Q: The target is a MerR family transcriptional regulator from Lactobacillaceae: MQISEVTQKYNISKQTLYYWERIGLLYKIAKDSNGYRNYDEENLKQIEFVSCMRNAGMTVNKLKRYMILYSSGEQTFGQRKQLIADQLDEIKHQILKYKNAQQVLEYKLNHYEELSNQFKQKDAK

The starting binder is a nanobody, numbered sequentially rather than by an antibody scheme: QLQLVESGGGLVQAGGSMRLSCAASRNFVGFSVGWHRQAPGKQRELVAKIFMAGTNYADSVKGRFTISRDNTKNTVYLQMNSLKVEDTAVYYCAAWLFLDGLDYWGQGTQVTVSS

Computed backbone of the complex, before any changes:
Amino acid sequence: MQISEVTQKYNISKQTLYYWERIGLLYKIAKDSNGYRNYDEENLKQIEFVSCMRNAGMTVNKLKRYMILYSSGEQTFGQRKQLIADQLDEIKHQILKYKNAQQVLEYKLNHYEELSNQFKQKDAK
Amino acid sequence: QLQLVESGGGLVQAGGSMRLSCAASRNFVGFSVGWHRQAPGKQRELVAKIFMAGTNYADSVKGRFTISRDNTKNTVYLQMNSLKVEDTAVYYCAAWLFLDGLDYWGQGTQVTVSS
Repeated sequence: MQISEVTQKYNISKQTLYYWERIGLLYKIAKDSNGYRNYDEENLKQIEFVSCMRNAGMTVNKLKRYMILYSSGEQTFGQRKQLIADQLDEIKHQILKYKNAQQVLEYKLNHYEELSNQFKQKDAK
Repeated sequence: QLQLVESGGGLVQAGGSMRLSCAASRNFVGFSVGWHRQAPGKQRELVAKIFMAGTNYADSVKGRFTISRDNTKNTVYLQMNSLKVEDTAVYYCAAWLFLDGLDYWGQGTQVTVSS
């Protein structure tokens, strides 16, 4: 798959794909006989994974460490598993923070509804 | 362990339609899923997939095939319309989650398109 098709199908800029390759987030990018990038199935899975983890809030540094361990082979499965578990715990913490914020906003909104009703009752007199 | 079982294949006339189903043995909400096919004497090729950012189709099936998923039923579908003899193949369901995780494959279902 050529880079222009990848950018269209994955909604990722060429600049982002070049950046990810340069900083070590994408490994062993396939080339055609003319030396142009021709992303193979493994490359596309890397792109899917990197995009997913960045959207999940994984820092570039943590993701680079993950990709280094990935390129080192099966003996690093335990370390890679731990990196994913750490990111999951971070996301759970963020979900809790947003749920607490939701409750505060709901309470405040209900307070304004209550005040609005008191003014309506007062005016009906 | 995730197990995948395909169904819905068979014999169909060219121009006809068929829907393939892929039942997963457990919840697969976080998985990318897809359909591959292998015609006799050819390499297995991707037909369609659903991943986090959307769907992809092979150029040979765009506009004719539609992939969808129902996470409440743990099922992936491939709706195949305007079938051609060239679509004759064994169709495989696949799912994957992590880059270094195992790809899970079904056993395949035969689709035969007669002229």

A: All structures and binding changes here are computed predictions, not measurements.

Q: Is the first round's S32R+F51W on the binder an upgrade?

A: No, a predicted downgrade. S32 in CDR1 starts out grazing target E48, while F51 in CDR2 rests against target Y10 and E48. Both replacements are bulkier and may crowd that patch, but the variant has no reliable pose to confirm this. The starting design remains the running best.

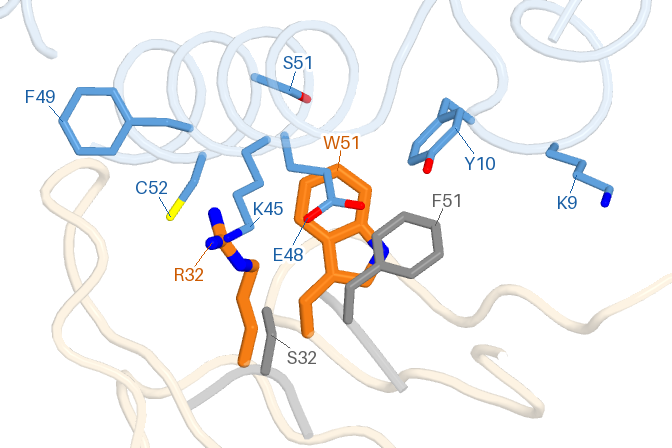
S32R+F51W near target Y10 and E48, with old side chains gray, new ones orange and target residues blue. In every panel, a dashed line is a polar contact in that particular model; the description keeps to bonds found in a majority of the models.

Q: Is N56T something I'd regret ordering, binding-wise?

A: Not really; predicted binding is about the same. N56 in CDR2 leans on target K9. Threonine is also small and polar, so it may serve equally well, though its placement is uncertain. The edit isn't kept.

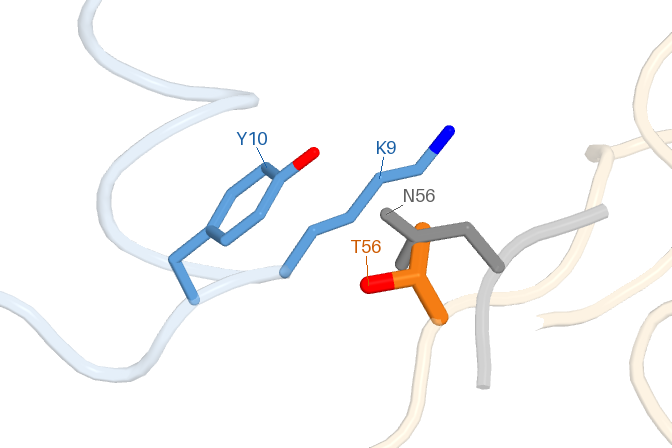
N56T beside target K9 and Y10.

Q: Does K49I+N56Q hurt binding?

A: Yes, it's predicted to hurt, and is dropped. K49 in CDR2 hydrogen-bonds to target Y10 and forms a salt bridge with target E48. Isoleucine's side chain can do neither, which is a likely cost, though a longer glutamine beside target K9 could also contribute.

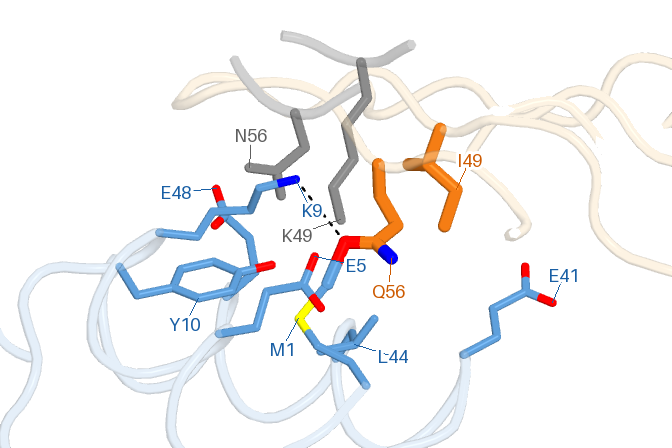
K49I+N56Q with target K9, Y10 and E48.

Q: Is F98M an upgrade?

A: No, more of a sidegrade in the predictions. F98 in CDR3 only brushes target F49 and I84, whereas the flexible methionine settles against target F49 and C52. The closer contact brings no evident gain, so F98 stays.

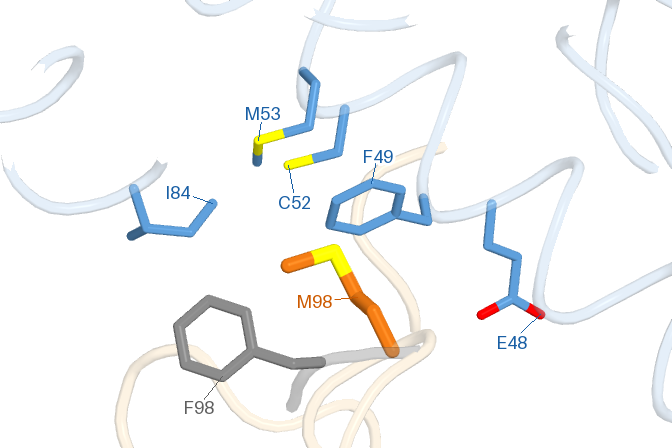
F98M among target F49, C52 and I84.

Q: Would I regret ordering L99Y+D100S?

A: Probably; modelled binding gets worse. In CDR3, L99 nestles among target K45, Q46, F49, M67 and Y70. Binder D100 hydrogen-bonds to target Y66, lies against Y70 and forms a salt bridge with R80. Tyrosine may be too large for that largely hydrophobic patch, and serine gives up the charge. Either could be responsible, and neither is kept.

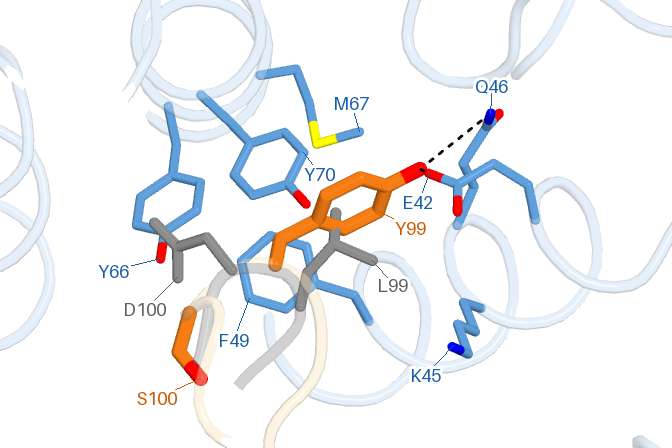
L99Y+D100S with target F49, Y66, M67 and Y70.

Q: Does N56D+W96D hurt binding?

A: Yes, binding is expected to suffer. W96 in CDR3 donates a hydrogen bond to target E48, and aspartate would replace that large ring with a charge that E48 may repel. The other aspartate might suit target K9, but the two effects can't be separated. The starting design still leads.

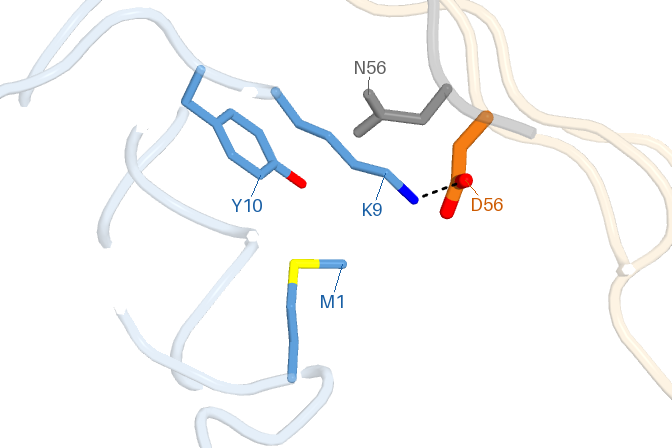
N56D near target K9 and Y10.

Q: Is A53T+L99I an upgrade?

A: Yes, a predicted upgrade, and the new running best. A53 in CDR2 skims target Y10, while threonine lightly meets target S51, C52 and N55. Isoleucine keeps leucine's contacts with target K45, F49, M67 and Y70 but loses Q46. Staying aliphatic and the same size probably preserves that fit, though neither edit can be credited alone.

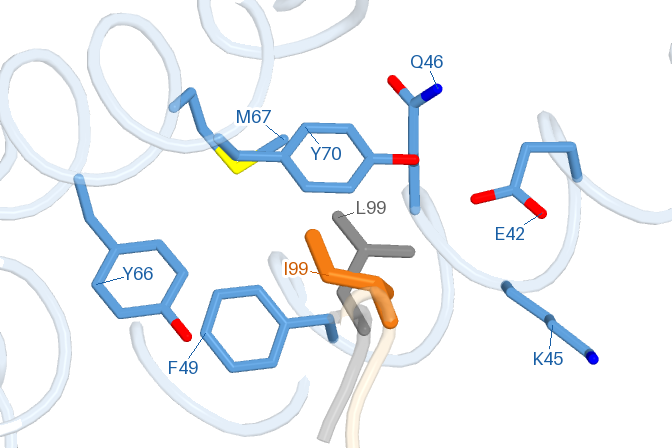
L99I among target K45, F49, M67 and Y70.

Q: Building on that, is Y57G+I99N an order I'd regret?

A: Probably; computed binding weakens, so both are discarded. Asparagine would put a polar amide where I99 meets the hydrophobic side chains of target F49 and M67. Binder Y57 hydrogen-bonds to target K9 through the backbone, a bond glycine could keep, although its flexibility might loosen CDR2.

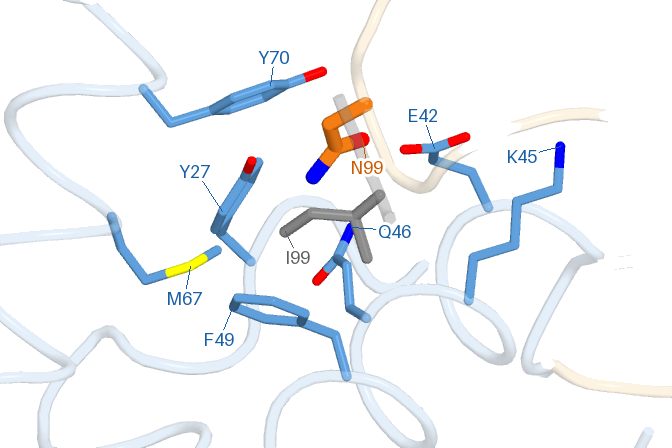
I99N facing target F49, M67 and Y70.

Q: Does K49L+D100Y hurt binding?

A: Yes, it hurts predicted binding badly, and the running best stands. The edits remove the charges behind binder K49's salt bridge to target E48 and binder D100's to target R80. Losing anchors in both CDR2 and CDR3 could explain the size of the drop, but no dependable pose emerges.

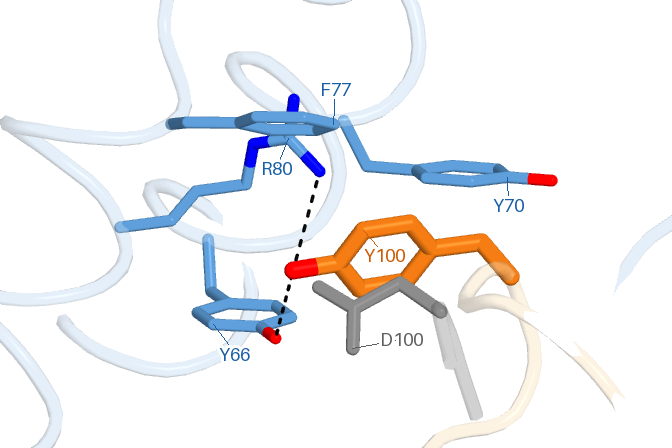
D100Y near target Y66, Y70 and R80.

Q: Is K49V+F51M an upgrade?

A: No, a large computed downgrade, so it's set aside. Binder K49 and F51 both engage target Y10 and E48. Valine can't supply lysine's polar bonds, and methionine lacks phenylalanine's flat ring, so the pair plausibly undermines both charge pairing and packing on the same patch.

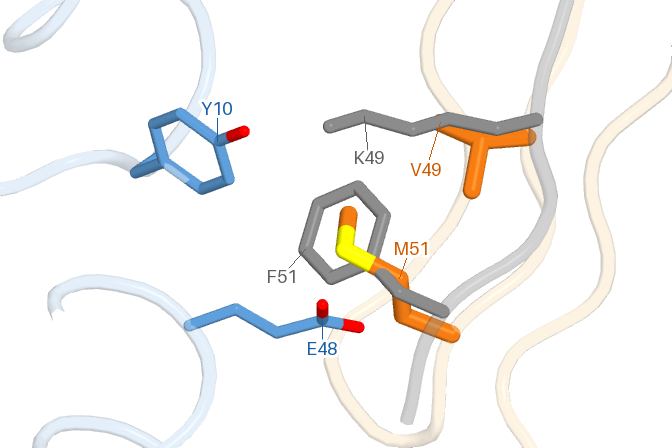
K49V+F51M beside target Y10 and E48.

Q: Would I regret ordering M52D?

A: Probably; predicted binding gets worse on this running best, which stays unchanged. M52 in CDR2 lies against target C52. Aspartate is shorter and charged, so it may cover that cysteine less well in this setting, though its position can't be confidently modelled.

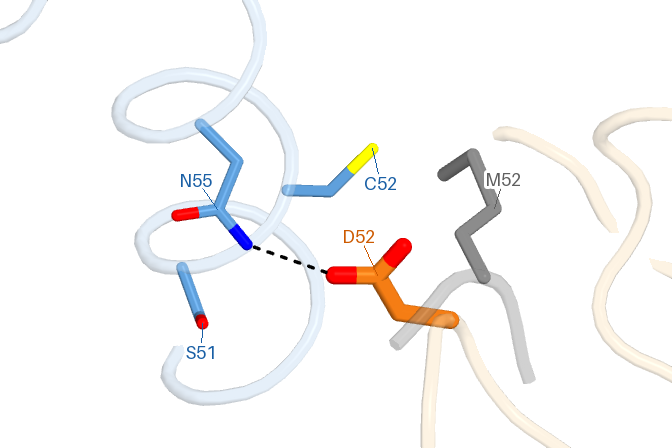
M52D with target S51, C52 and N55.

Q: Does N56T hurt binding now that T53 and I99 are in place?

A: No, modelled binding is essentially unchanged. Here binder N56 touches target K9 and hydrogen-bonds to target Y10. Threonine sits against both without that bond, suggesting the bond is dispensable or offset by packing. N56 stays.

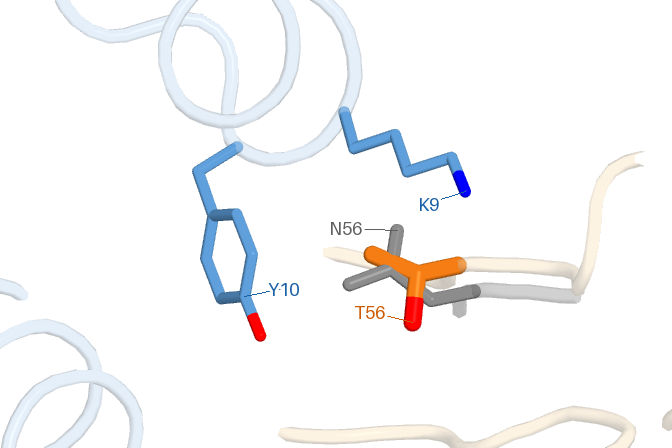
N56T next to target K9 and Y10.

Q: Is Y57S+I99L an upgrade?

A: No, a predicted sidegrade, and it isn't adopted. Serine retains the backbone hydrogen bond to target K9, and leucine regains target Q46 within the same patch. Binder K49 and T53 add packing against target E48 and N55 respectively, while binder D100 loses its bond to target Y66. Unless the edits offset each other, the Y57 ring seems unnecessary, and leucine and isoleucine look interchangeable.

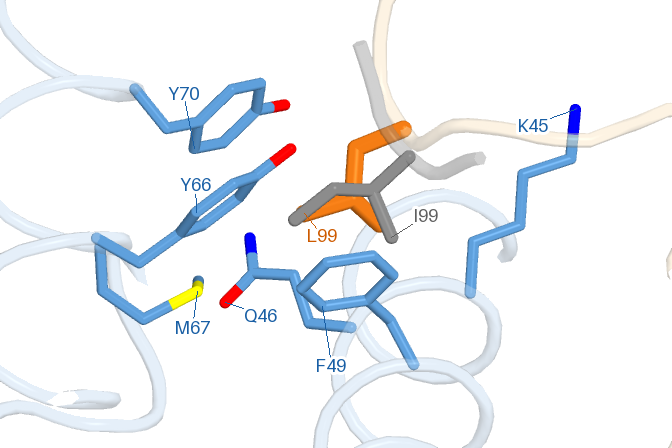
I99L among target Q46, F49, M67 and Y70.

Q: Is K49N+D103W something I'd regret ordering?

A: Probably; expected binding gets far worse, so neither carries forward. Asparagine is neutral and likely too short to replace K49 at target Y10 and E48. Tryptophan removes the charge that pairs D103, in CDR3, with target K45. Giving up both pairings may be the cause, with each edit's share unknown.

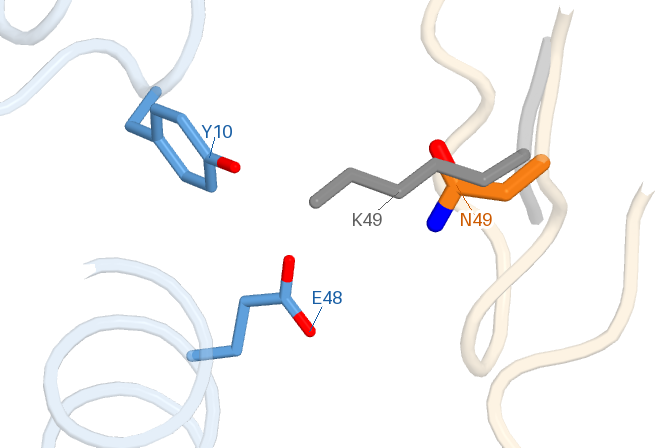
K49N, laid onto the earlier design's pose, near target Y10 and E48.

Q: Does F51R+T53M hurt binding?

A: Yes, severely, according to the prediction. Arginine could in principle pair with target E48, but may poorly replace F51's ring against target Y10. Methionine adds length where T53 only skirts target S51, C52 and N55. Without a trustworthy pose, the cause stays open. The running best holds.

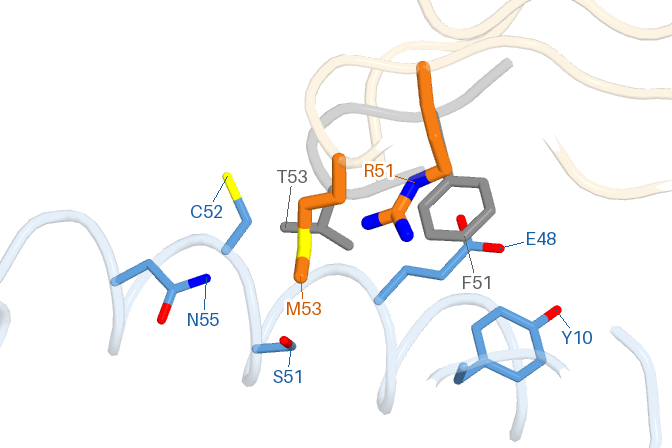
F51R+T53M with target Y10, E48, C52 and N55.

Q: Is L102D an upgrade?

A: Yes, a large predicted upgrade, and it becomes the running best. Neither leucine nor aspartate at this CDR3 position makes lasting contact with the target. Elsewhere, binder T53 closes against target N55 and binder I99 against target Q46, while binder D100 loses its hydrogen bond to target Y66. These shifts don't readily explain the gain; a change in loop shape or overall charge might.

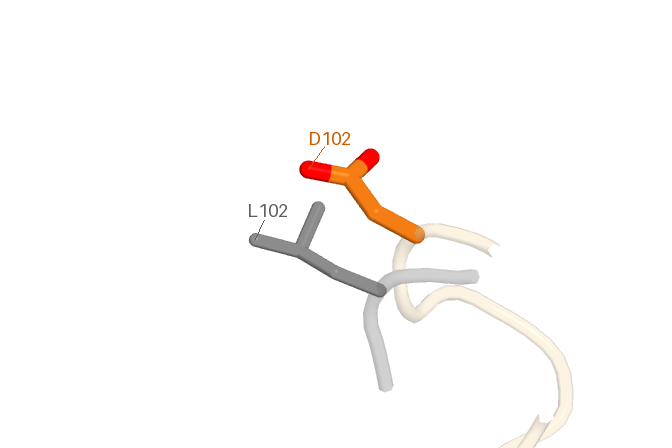
L102D, with no target residue close enough to draw.

Q: Would I regret ordering F28I+M52D?

A: No, it improves predicted binding, and both edits are kept. Position 28 in CDR1 has no stable target contact before or after, and D52 rests on target C52 as methionine does. Binder S32 gains a hydrogen bond to target E48, and binder W96 gains packing there. Meanwhile, binder N56 loses its hydrogen bond to target Y10, and target K9 loses its backbone bond with binder Y57 and its salt bridge with binder D59. Since M52D alone fares worse earlier, the difference may come from F28I or from having D102 present.

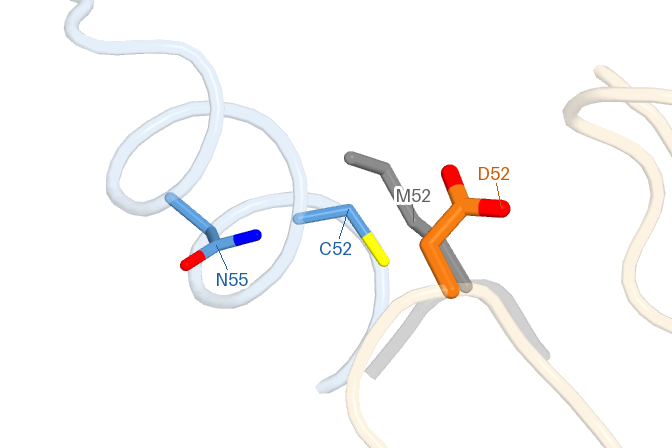
M52D beside target C52 and N55.

Q: Which design is best overall?

A: The one carrying F28I+M52D+A53T+L99I+L102D. It is predicted to bind far better than the start, with moderate confidence in its modelled interface.

Its sequence is: QLQLVESGGGLVQAGGSMRLSCAASRNIVGFSVGWHRQAPGKQRELVAKIFDTGTNYADSVKGRFTISRDNTKNTVYLQMNSLKVEDTAVYYCAAWLFIDGDDYWGQGTQVTVSS

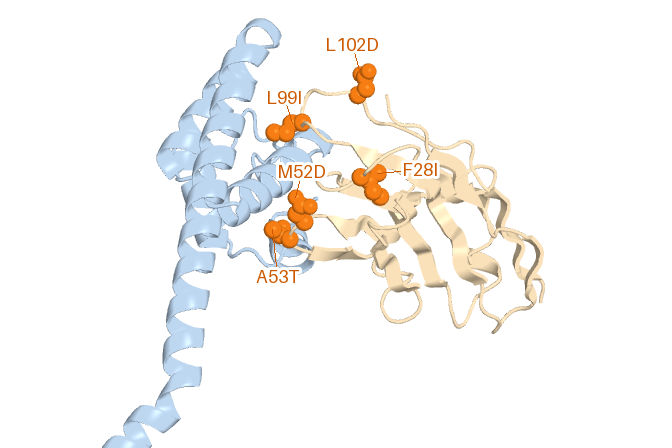
The final complex, with the target pale blue, the binder pale orange and side chains that differ from the start as orange spheres.

Q: What does this target want from a binder?

A: The predictions favor complementary charges around a hydrophobic contact. That means lysine at binder position 49 for target E48 and Y10, aspartate at 100 for target R80, and aspartate at 103 for target K45. Isoleucine or leucine at binder position 99 suits target F49, M67 and Y70. The binder's aromatic F51 and W96 lie against target E48, with the small, polar S32 hydrogen-bonding to it.

Aspartate at binder position 102 gives the clearest predicted gain from a single edit, despite lacking steady contact. Binder T53, D52 and I28 are supported only in combination, while positions 56 and 98 tolerate threonine and methionine respectively.

The predictions argue against removing the salt-bridging charges, making binder position 99 polar or bulky, and replacing F51 or W96. Those cautions all come from paired edits, so each position's individual importance remains an inference.